The target is a Cu(I)-responsive transcriptional regulator from Pseudomonadota, or possibly one domain of it. The binding site lies mostly in its N-terminal portion, where helices and a neighboring loop display basic side chains among exposed tyrosines.

Target sequence: MNIGEAARASGVSAKMIRYYEQVGLIPAPLRLASGYRAYSEKDVHRLRFVRRARDLGFAVDEIQTLLDLWNDRSRHSADVKRIARGHIEDLQQRIASLQQMVDTLQTLMDCCAGDERPDCPILVGLERGADCSG

Starting minibinder, 77 residues: NPEDEEEAAERFDREQRERADRFAELLKRSGAKWVEVRDKDGREYWFRVEELLRLYDDEAIDFFMDYDPSDVRTVRR

Predicted structure:
């Protein structure tokens, strides 16, 4: 199939398909006897794998490691589980950080009366880094 | 990180579009009916210039991405 068909089948834009080839995440597709490049079903499956891993927040180098393990020669579920566990821990740290940001804004909002007063504790807190204790 | 990846992908895409456009213009100006190209494995392919010039957007970029203009030999018939 051509690159447009591969893009539609994989959910990866043609731009990103070319980029992933350039950085080595996917191999160059085979050439037909005609000389045109053709993407196989195996290429589409690899692209879907990359897309799904990107959607879960894996970095490009982690995806390369996962692809290597996914290949026929590297089938150790323990290694994949270790990578996933590390990534879960990273995501949990991000969740904690985002929760702290939410808590800070909620504290500033609780200090803001939301009335006609011209000064806003949220804006003051952002400007100065102070909490609303006074 | 995703933002750097997207920027790199955009830069690469722009470069390949410009390359494909220059390549197509060279073929148009040549007046040739056929072009011979050679891949990195030494295989030779023959293309009708008219067919190459009708390639659409992503297919044109995909085709021209692998070939260096210096590796191309035009044939007029």
């Amino acid at each position: 199939m051509n690159i447009g068909e591969a893009a539609r089948a994989s959910g990866v834009s043609a731009k990103m398909i070319r980029y992933y080839e350039q950085v080595g995440l996917i191999p160059a597709p085979l050439r037909l006897a005609s000389g045109y490049r053709a993407y196989s079903e195996k290429d589409v499956h690899r692209l879907r794998f990359v897309r799904r891993a990107r959607d879960l927040g894996f970095a490009v180098d982690e995806i390369q490691t996962l692809l290597d393990l996914w290949n026929d020669r590297s089938r150790h579920s323990a290694d994949v589980k270790r990578i996933a566990r590390g990534h879960i821990e990273d995501l949990q740290q991000r969740i904690a950080s985002l929760q702290q940001m939410v808590d800070t804004l909620q504290t500033l909002m609780d200090c803001c009366a939301g009335d006609e007063r011209p000064d806003c504790p949220i804006l003051v807190g952002l400007e100065r880094g102070a909490d609303c204790s006074g | 990180n995703p933002e750097d990846e997207e920027e790199a992908a955009e830069r690469f895409d722009r470069e390949q579009r410009e390359r494909a456009d220059r390549f197509a213009e060279l073929l148009k100006r040549s007046g040739a009916k056929w072009v011979e190209v050679r891949d990195k494995d030494g295989r030779e392919y023959w293309f009708r210039v008219e067919e190459l010039l009708r390639l659409y957007d992503d297919e044109a970029i995909d085709f021209f991405m692998d070939y260096d203009p210096s590796d191309v030999r035009t044939v007029r018939r």

All structures and outcomes here are model predictions, and experiments might show different effects on binding.

The binder's first helix lies against target Lys15, Met16, Arg18 and Tyr19. Its second strand meets the target loop from Arg31 to Tyr36, and its third helix reaches target Arg18, Arg37 and Tyr39. Each mutant is compared with the reference, the best design so far, which is initially the starting sequence.

The first mutant has glutamine in place of Asp13, methionine in place of Phe47 and glutamate in place of Asp62. Its predicted affinity is lower. Gln13 still touches target Lys15 but, being neutral, cannot keep the salt bridge to target Arg18. Met47 retains target Tyr36 and loses Gly35, while Glu62 preserves the bonds to target Arg37 and Tyr39. The lost charge pair is a plausible cause, though it is not tested alone.

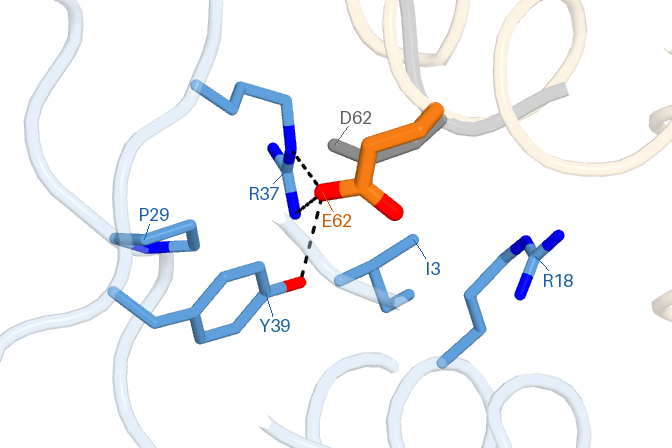
Glutamate (orange) in place of binder Asp62 (gray), with target residues in blue, including Ile3, Arg37 and Tyr39. Each close-up shows one of several predicted models, with close polar atoms joined by dashes; the description keeps to bonds found in a majority of the models.

With histidine in place of Phe12, alanine in place of Glu59 and serine in place of Asp62, the binder is strongly disfavored by the calculation. No reliable binding arrangement emerges. In the reference, Phe12 rests against target Arg18 and Gln22, Glu59 hydrogen-bonds to target Asn2, and Asp62 pairs with target Arg37. Removing two acids while making a hydrophobic contact more polar may disturb too much at once.

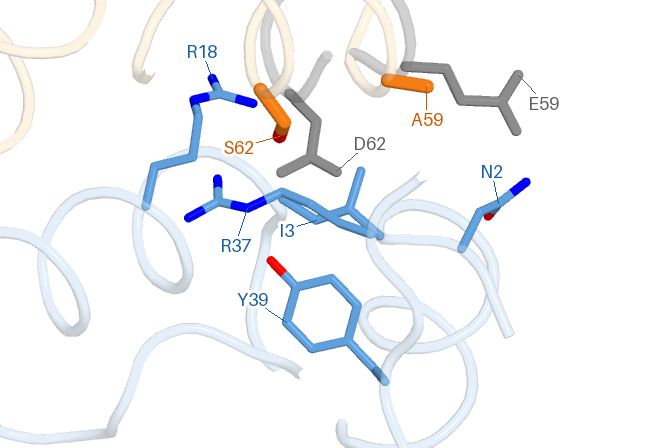
Serine in place of Asp62 and alanine in place of Glu59, near target Asn2, Arg37 and Tyr39.

Proline in place of Glu5, glutamine in place of Phe63 and lysine in place of Met65 give what is expected to be a stronger binder. Pro5, near the start of the first helix where proline is easily accommodated, gives up a salt bridge to target Arg54 but lies against that residue and Val60. Gln63 keeps the contact with target Tyr36, and its amide adds a hydrogen bond to the backbone of target Arg37, which phenylalanine's ring cannot make. Lys65 still touches target Arg18 and gains a salt bridge to target Glu21, despite lying near the positive Arg37. All three substitutions enter the reference.

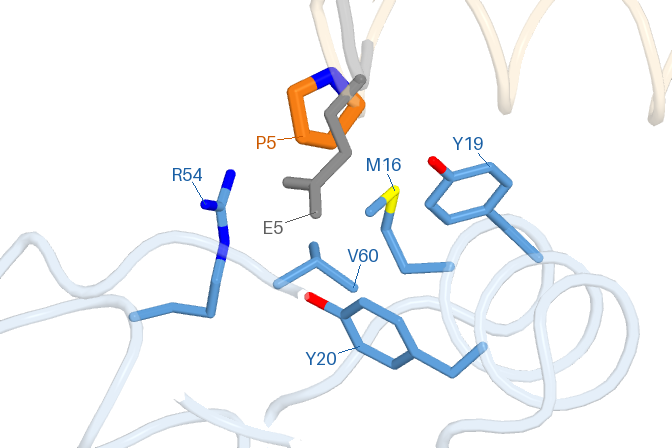
Proline in place of Glu5, near target Tyr19, Arg54 and Val60.

Threonine in place of Glu44, tryptophan in place of Tyr45 and leucine in place of Tyr67 leave predicted affinity about the same. Position 44 has no lasting contact with the target. Trp45 adds target Ala33 to the contacts with Arg31 and Gly35, while Leu67 leans on target Arg31 where tyrosine formed a hydrogen bond. Binder Lys65 also loses its salt bridge, so small gains and losses may cancel. The reference is retained.

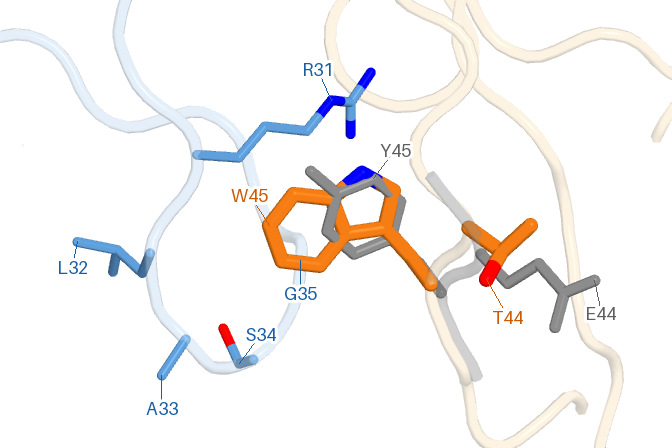
Tryptophan in place of Tyr45 and threonine in place of Glu44, beside the target loop from Arg31 to Gly35.

A mutant with leucine in place of Ile61, glutamate in place of Asp62 and alanine in place of Tyr67 underperforms badly in silico. Leu61 still meets target Arg18, but Ala67 no longer reaches target Arg31. Glu62 keeps its side-chain bonds, yet the backbone hydrogen bonds linking binder positions 62 and 63 to target Arg37 both disappear. The longer acid may displace the third helix from the target loop.

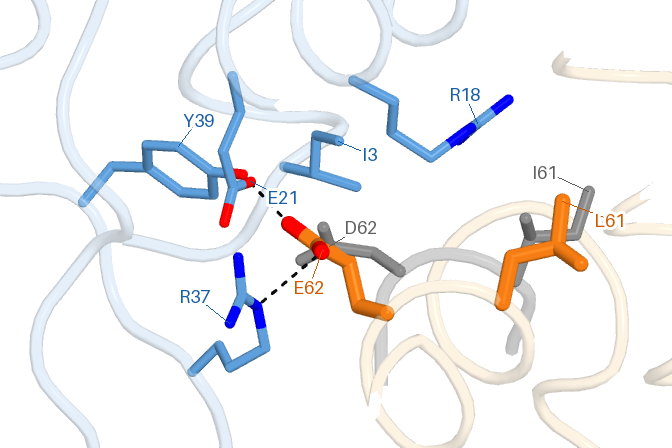
Glutamate in place of Asp62 and leucine in place of Ile61, near target Arg18, Arg37 and Tyr39.

Aspartate in place of Ala9, together with arginine in place of Gln63, is expected to hurt greatly, and the model cannot place the binder with confidence. Ala9 normally nestles among target Lys15, Met16 and Tyr19, where a larger, charged group is probably hard to bury. Arg63 would bring positive charge to a position adjoining target Arg37. Either could be responsible.

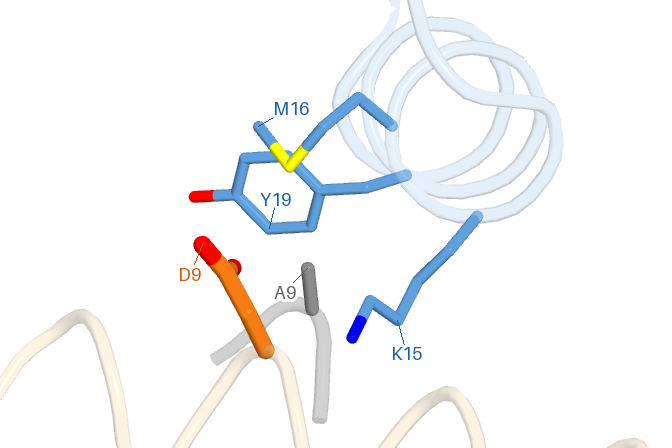
Aspartate in place of Ala9, overlaid on the reference pose beside target Lys15, Met16 and Tyr19.

Arginine in place of Glu59 and glutamate in place of Asp62 make predicted affinity much lower. Arg59 loses touch with target Asn2. Glu62 retains only target Ile3, abandoning the bonds to Arg37 and Tyr39. Since glutamate keeps its side-chain bonds in the earlier mutants, the charge reversal at position 59, close to a basic surface, may contribute to this disruption.

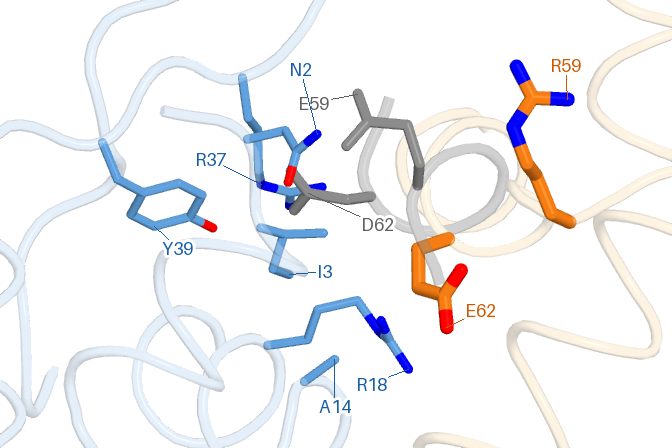
Glutamate in place of Asp62 and arginine in place of Glu59, near target Asn2, Ile3, Arg37 and Tyr39.

The calculation is essentially indifferent to asparagine in place of Asp62 combined with leucine in place of Tyr67, and the reference stands. Asn62 cannot form a salt bridge, but it hydrogen-bonds to target Arg37 and Tyr39 and preserves the backbone bond. Leu67 only grazes target Arg31. Length and hydrogen-bonding geometry may therefore matter more than charge at position 62, although the leucine could be masking a cost.

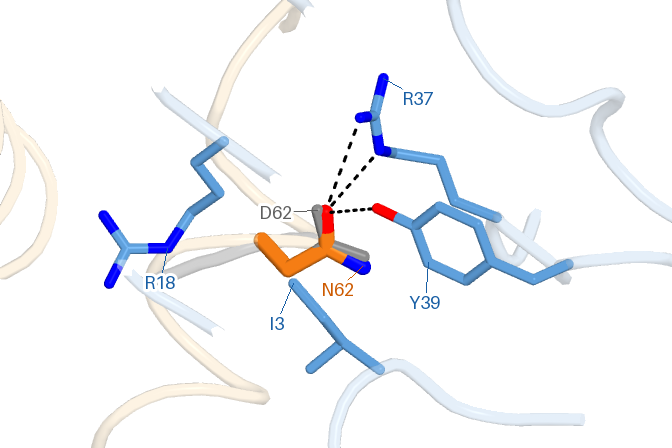
Asparagine in place of Asp62, near target Ile3, Arg37 and Tyr39.

Phenylalanine in place of Gln63, methionine in place of Lys65 and alanine in place of Val75 are expected to yield a weaker binder. The first two restore the starting residues, removing the hydrogen bond to the backbone of target Arg37 and the salt bridge to target Glu21. Position 75, in the third strand, makes no steady target contact. Because Pro5 remains, the result suggests that the polar pair is useful, though an effect of Ala75 on the fold cannot be excluded.

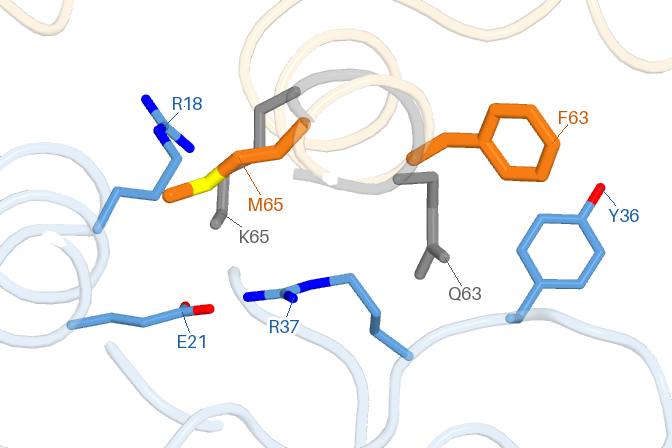
Methionine in place of Lys65 and phenylalanine in place of Gln63, near target Arg18, Glu21, Tyr36 and Arg37.

The next mutant carries tyrosine in place of Pro5, asparagine in place of Glu51 and leucine in place of Asp62, and it is disfavored by the calculation. Tyr5 touches target Tyr19 and Val60 but leaves Arg54. Position 51, in the second helix, only brushes target Tyr36 with either residue. Leu62 resembles aspartate in shape and still lies against target Arg37 and Tyr39, but it makes no polar bonds, so shape alone seems insufficient there.

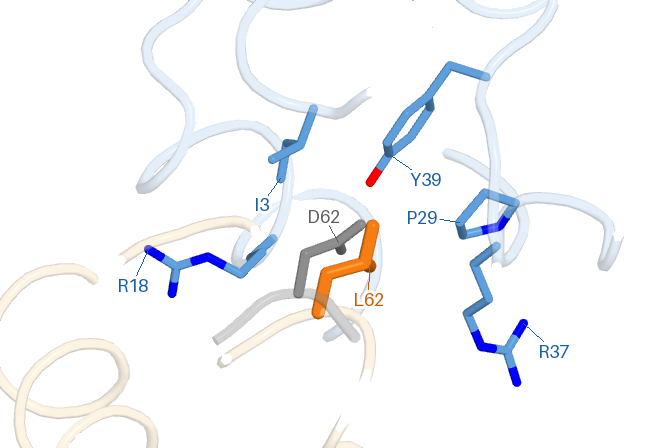
Leucine in place of Asp62, near target Ile3, Arg37 and Tyr39.

Glutamate in place of Asp13, alanine in place of Phe47 and valine in place of Ile61 are strongly disfavored by the calculation, which finds no dependable pose. Alanine removes the ring that covers target Gly35 and Tyr36 and that may also support the binder's fold. The other substitutions are conservative, but both alter the reach of side chains that meet target Arg18.

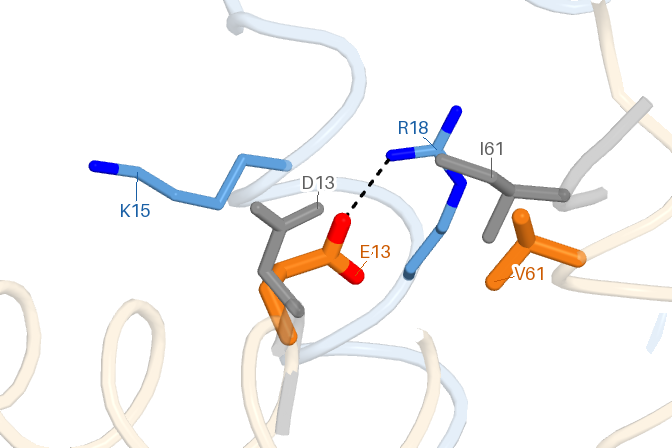
Glutamate in place of Asp13 and valine in place of Ile61, near target Lys15 and Arg18.

With glutamate in place of Ala8, lysine in place of Phe12 and methionine in place of Phe47, the mutant is expected to be a far weaker binder. Its placement on the target is uncertain. Ala8 and Phe12 both rest on target Tyr19 in the reference, and charged replacements probably spoil this hydrophobic patch. Met47, which allows a defined complex in the first mutant, seems less likely to be the sole cause.

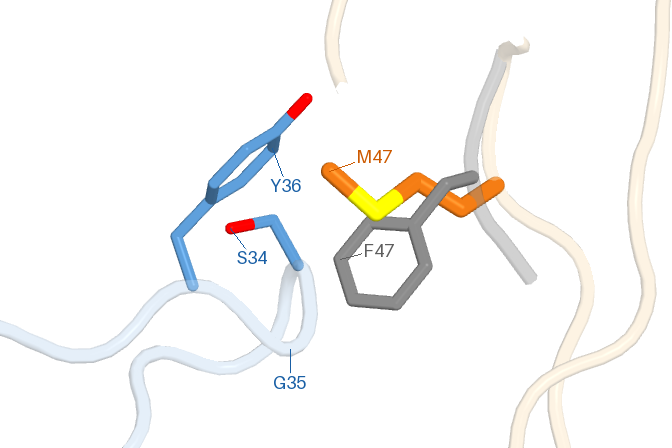
Methionine in place of Phe47, overlaid on the reference pose beside target Ser34, Gly35 and Tyr36.

Predicted affinity is much lower with histidine in place of Glu6, glycine in place of Asp62 and serine in place of Tyr67. His6 makes fuller contact with target Met16, but Ser67 loses target Arg31, and Gly62 keeps only the backbone bond to target Arg37. Glycine removes the side-chain bonds to target Arg37 and Tyr39 and may also loosen the third helix.

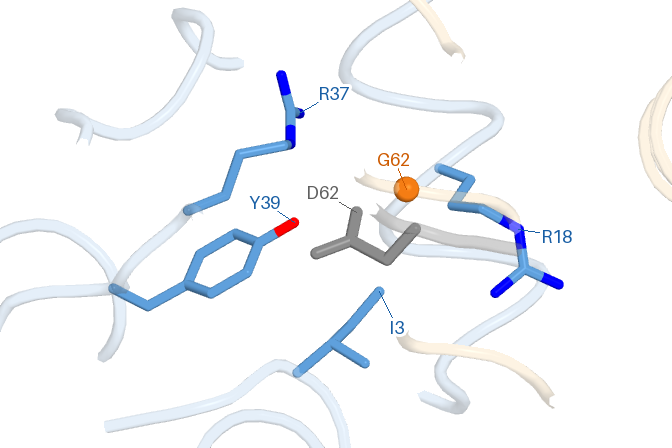
Glycine in place of Asp62, near target Ile3, Arg37 and Tyr39.

Leucine in place of Glu6 and aspartate in place of Glu10 are expected to hurt. Leu6 settles against target Met16, which glutamate scarcely reaches, and Asp10 keeps the salt bridge to target Lys15. These local contacts do not explain the decline. Binder Pro5 loses target Arg54 and binder Ala9 loses target Lys15, so the first helix may sit less well.

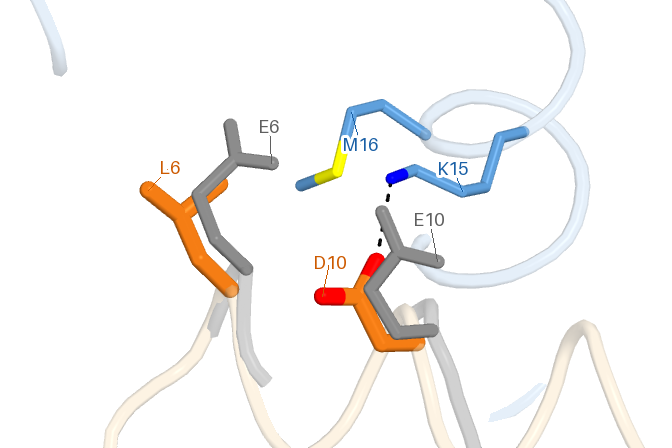
Aspartate in place of Glu10 and leucine in place of Glu6, near target Lys15 and Met16.

A mutant with leucine in place of Phe12 and leucine in place of Tyr67 outperforms the reference in silico. Leu12 keeps the contacts with target Tyr19 and Gln22. Leu67 gives up the hydrogen bond to target Arg31, while binder Glu59 regains one to target Asn2. The earlier mutants containing Leu67 show no net change, which hints that the smaller hydrophobic residue fits better at position 12, but Leu12 is never tested alone. Both leucines are carried forward.

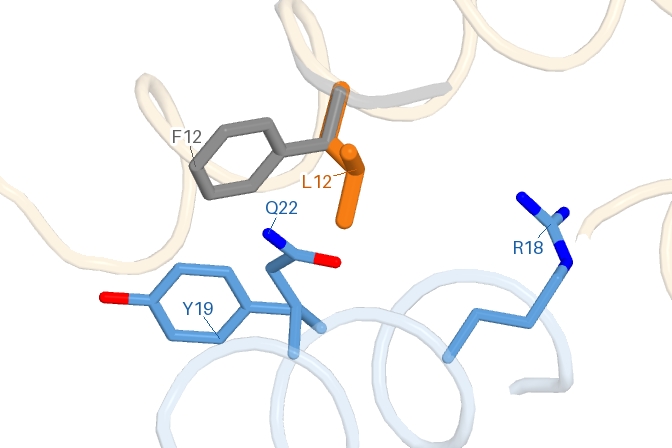
Leucine in place of Phe12, near target Arg18, Tyr19 and Gln22.

Tryptophan in place of Tyr45, aspartate in place of Trp46 and threonine in place of Ile61 are expected to make little difference. Trp45 covers target Arg31 and Gly35 as tyrosine does, position 46 only skims target Ser34 with either residue, and Thr61, branched like isoleucine, still meets target Arg18. The reference is unchanged.

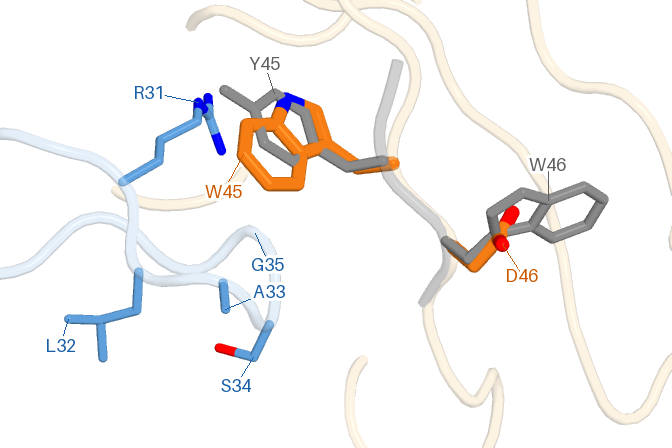
Tryptophan in place of Tyr45 and aspartate in place of Trp46, beside the target loop from Arg31 to Gly35.

When tryptophan in place of Tyr45 and threonine in place of Ile61 are instead joined by aspartate in place of Arg76, the mutant underperforms severely in silico. Trp45 spreads along the target loop and hydrogen-bonds to the backbone of Leu32 and Ala33, but Thr61 leaves target Arg18. Position 76 has no stable target contact. The contrast with the preceding mutant points to an indirect effect of Asp76, or of keeping Trp46 in this combination; the contacts do not settle which.

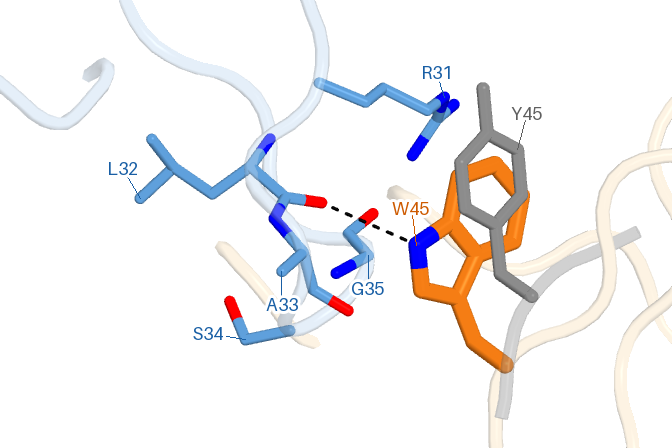
Tryptophan in place of Tyr45, beside target Arg31, Leu32, Ala33, Ser34 and Gly35.

Histidine in place of Tyr45, aspartate in place of Glu51 and asparagine in place of Leu55 give a lower predicted affinity. His45 keeps target Arg31 and Gly35, Asp51 remains at the fringe of target Tyr36, and Asn55 loses a marginal contact with that tyrosine. These differences are small, and reduced hydrophobic cover around the target loop is only a tentative explanation.

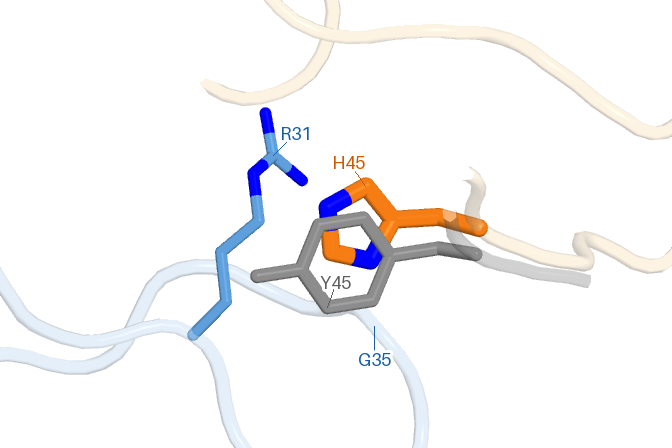
Histidine in place of Tyr45, near target Arg31 and Gly35.

With threonine in place of Glu44 and tryptophan in place of Tyr45, the binder performs much like the reference in silico. Thr44 stays clear of the target, and Trp45 reproduces the contacts with target Arg31 and Gly35. The larger ring appears to be tolerated without offering an advantage.

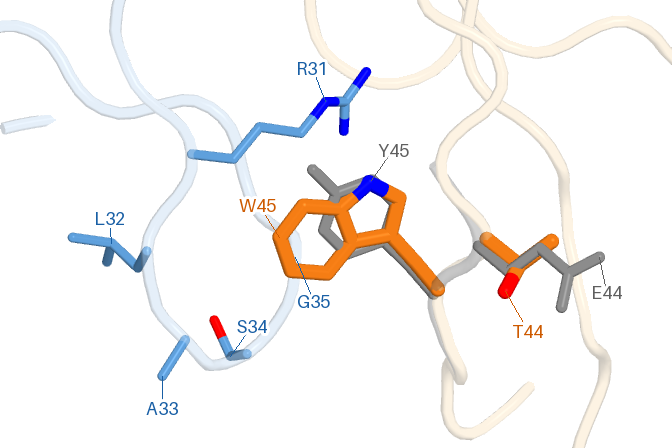
Tryptophan in place of Tyr45 and threonine in place of Glu44, near target Arg31, Ala33 and Gly35.

The best design is thus the reference carrying Pro5, Leu12, Gln63, Lys65 and Leu67. It is expected to be a much stronger binder than the starting design, and its interface is modelled with confidence.

Final sequence: NPEDPEEAAERLDREQRERADRFAELLKRSGAKWVEVRDKDGREYWFRVEELLRLYDDEAIDQFKDLDPSDVRTVRR

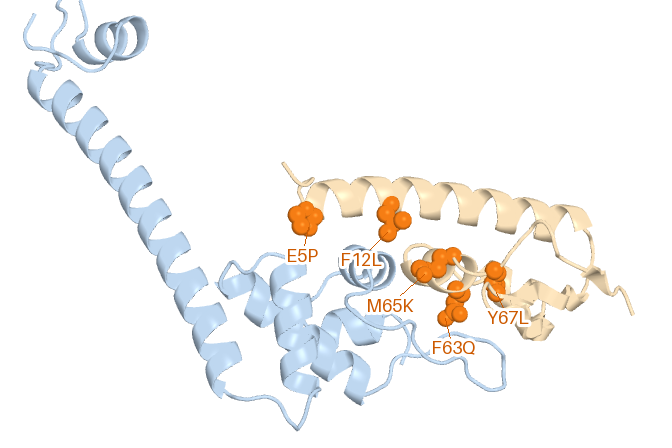
The final complex, with the target in pale blue, the binder in pale orange and the substituted side chains as orange spheres.

For this target, the predictions favor a binder that combines compact hydrophobic contacts with precisely placed polar groups. On the first helix, Pro5, Ala8, Ala9 and Leu12 cover the patch around target Tyr19, and mutants that introduce charge at positions 8, 9 or 12 fare poorly. Acids at binder positions 10, 13, 58 and 66 complement target Lys15, Arg18, Arg31 and Arg37. Tyrosine or tryptophan at position 45 and phenylalanine at 47 suit the target loop around Gly35 and Tyr36.

On the third helix, the calculation favors a short hydrogen-bonding residue at position 62, aspartate or perhaps asparagine, to engage target Arg37 and Tyr39. Beside it, Gln63 reaches the target backbone and Lys65 pairs with target Glu21. Longer, nonpolar or very small residues at position 62, and arginine at 59 or 63, appear only in disfavored mutants and are best avoided, although these inferences rest on substitutions made in combination.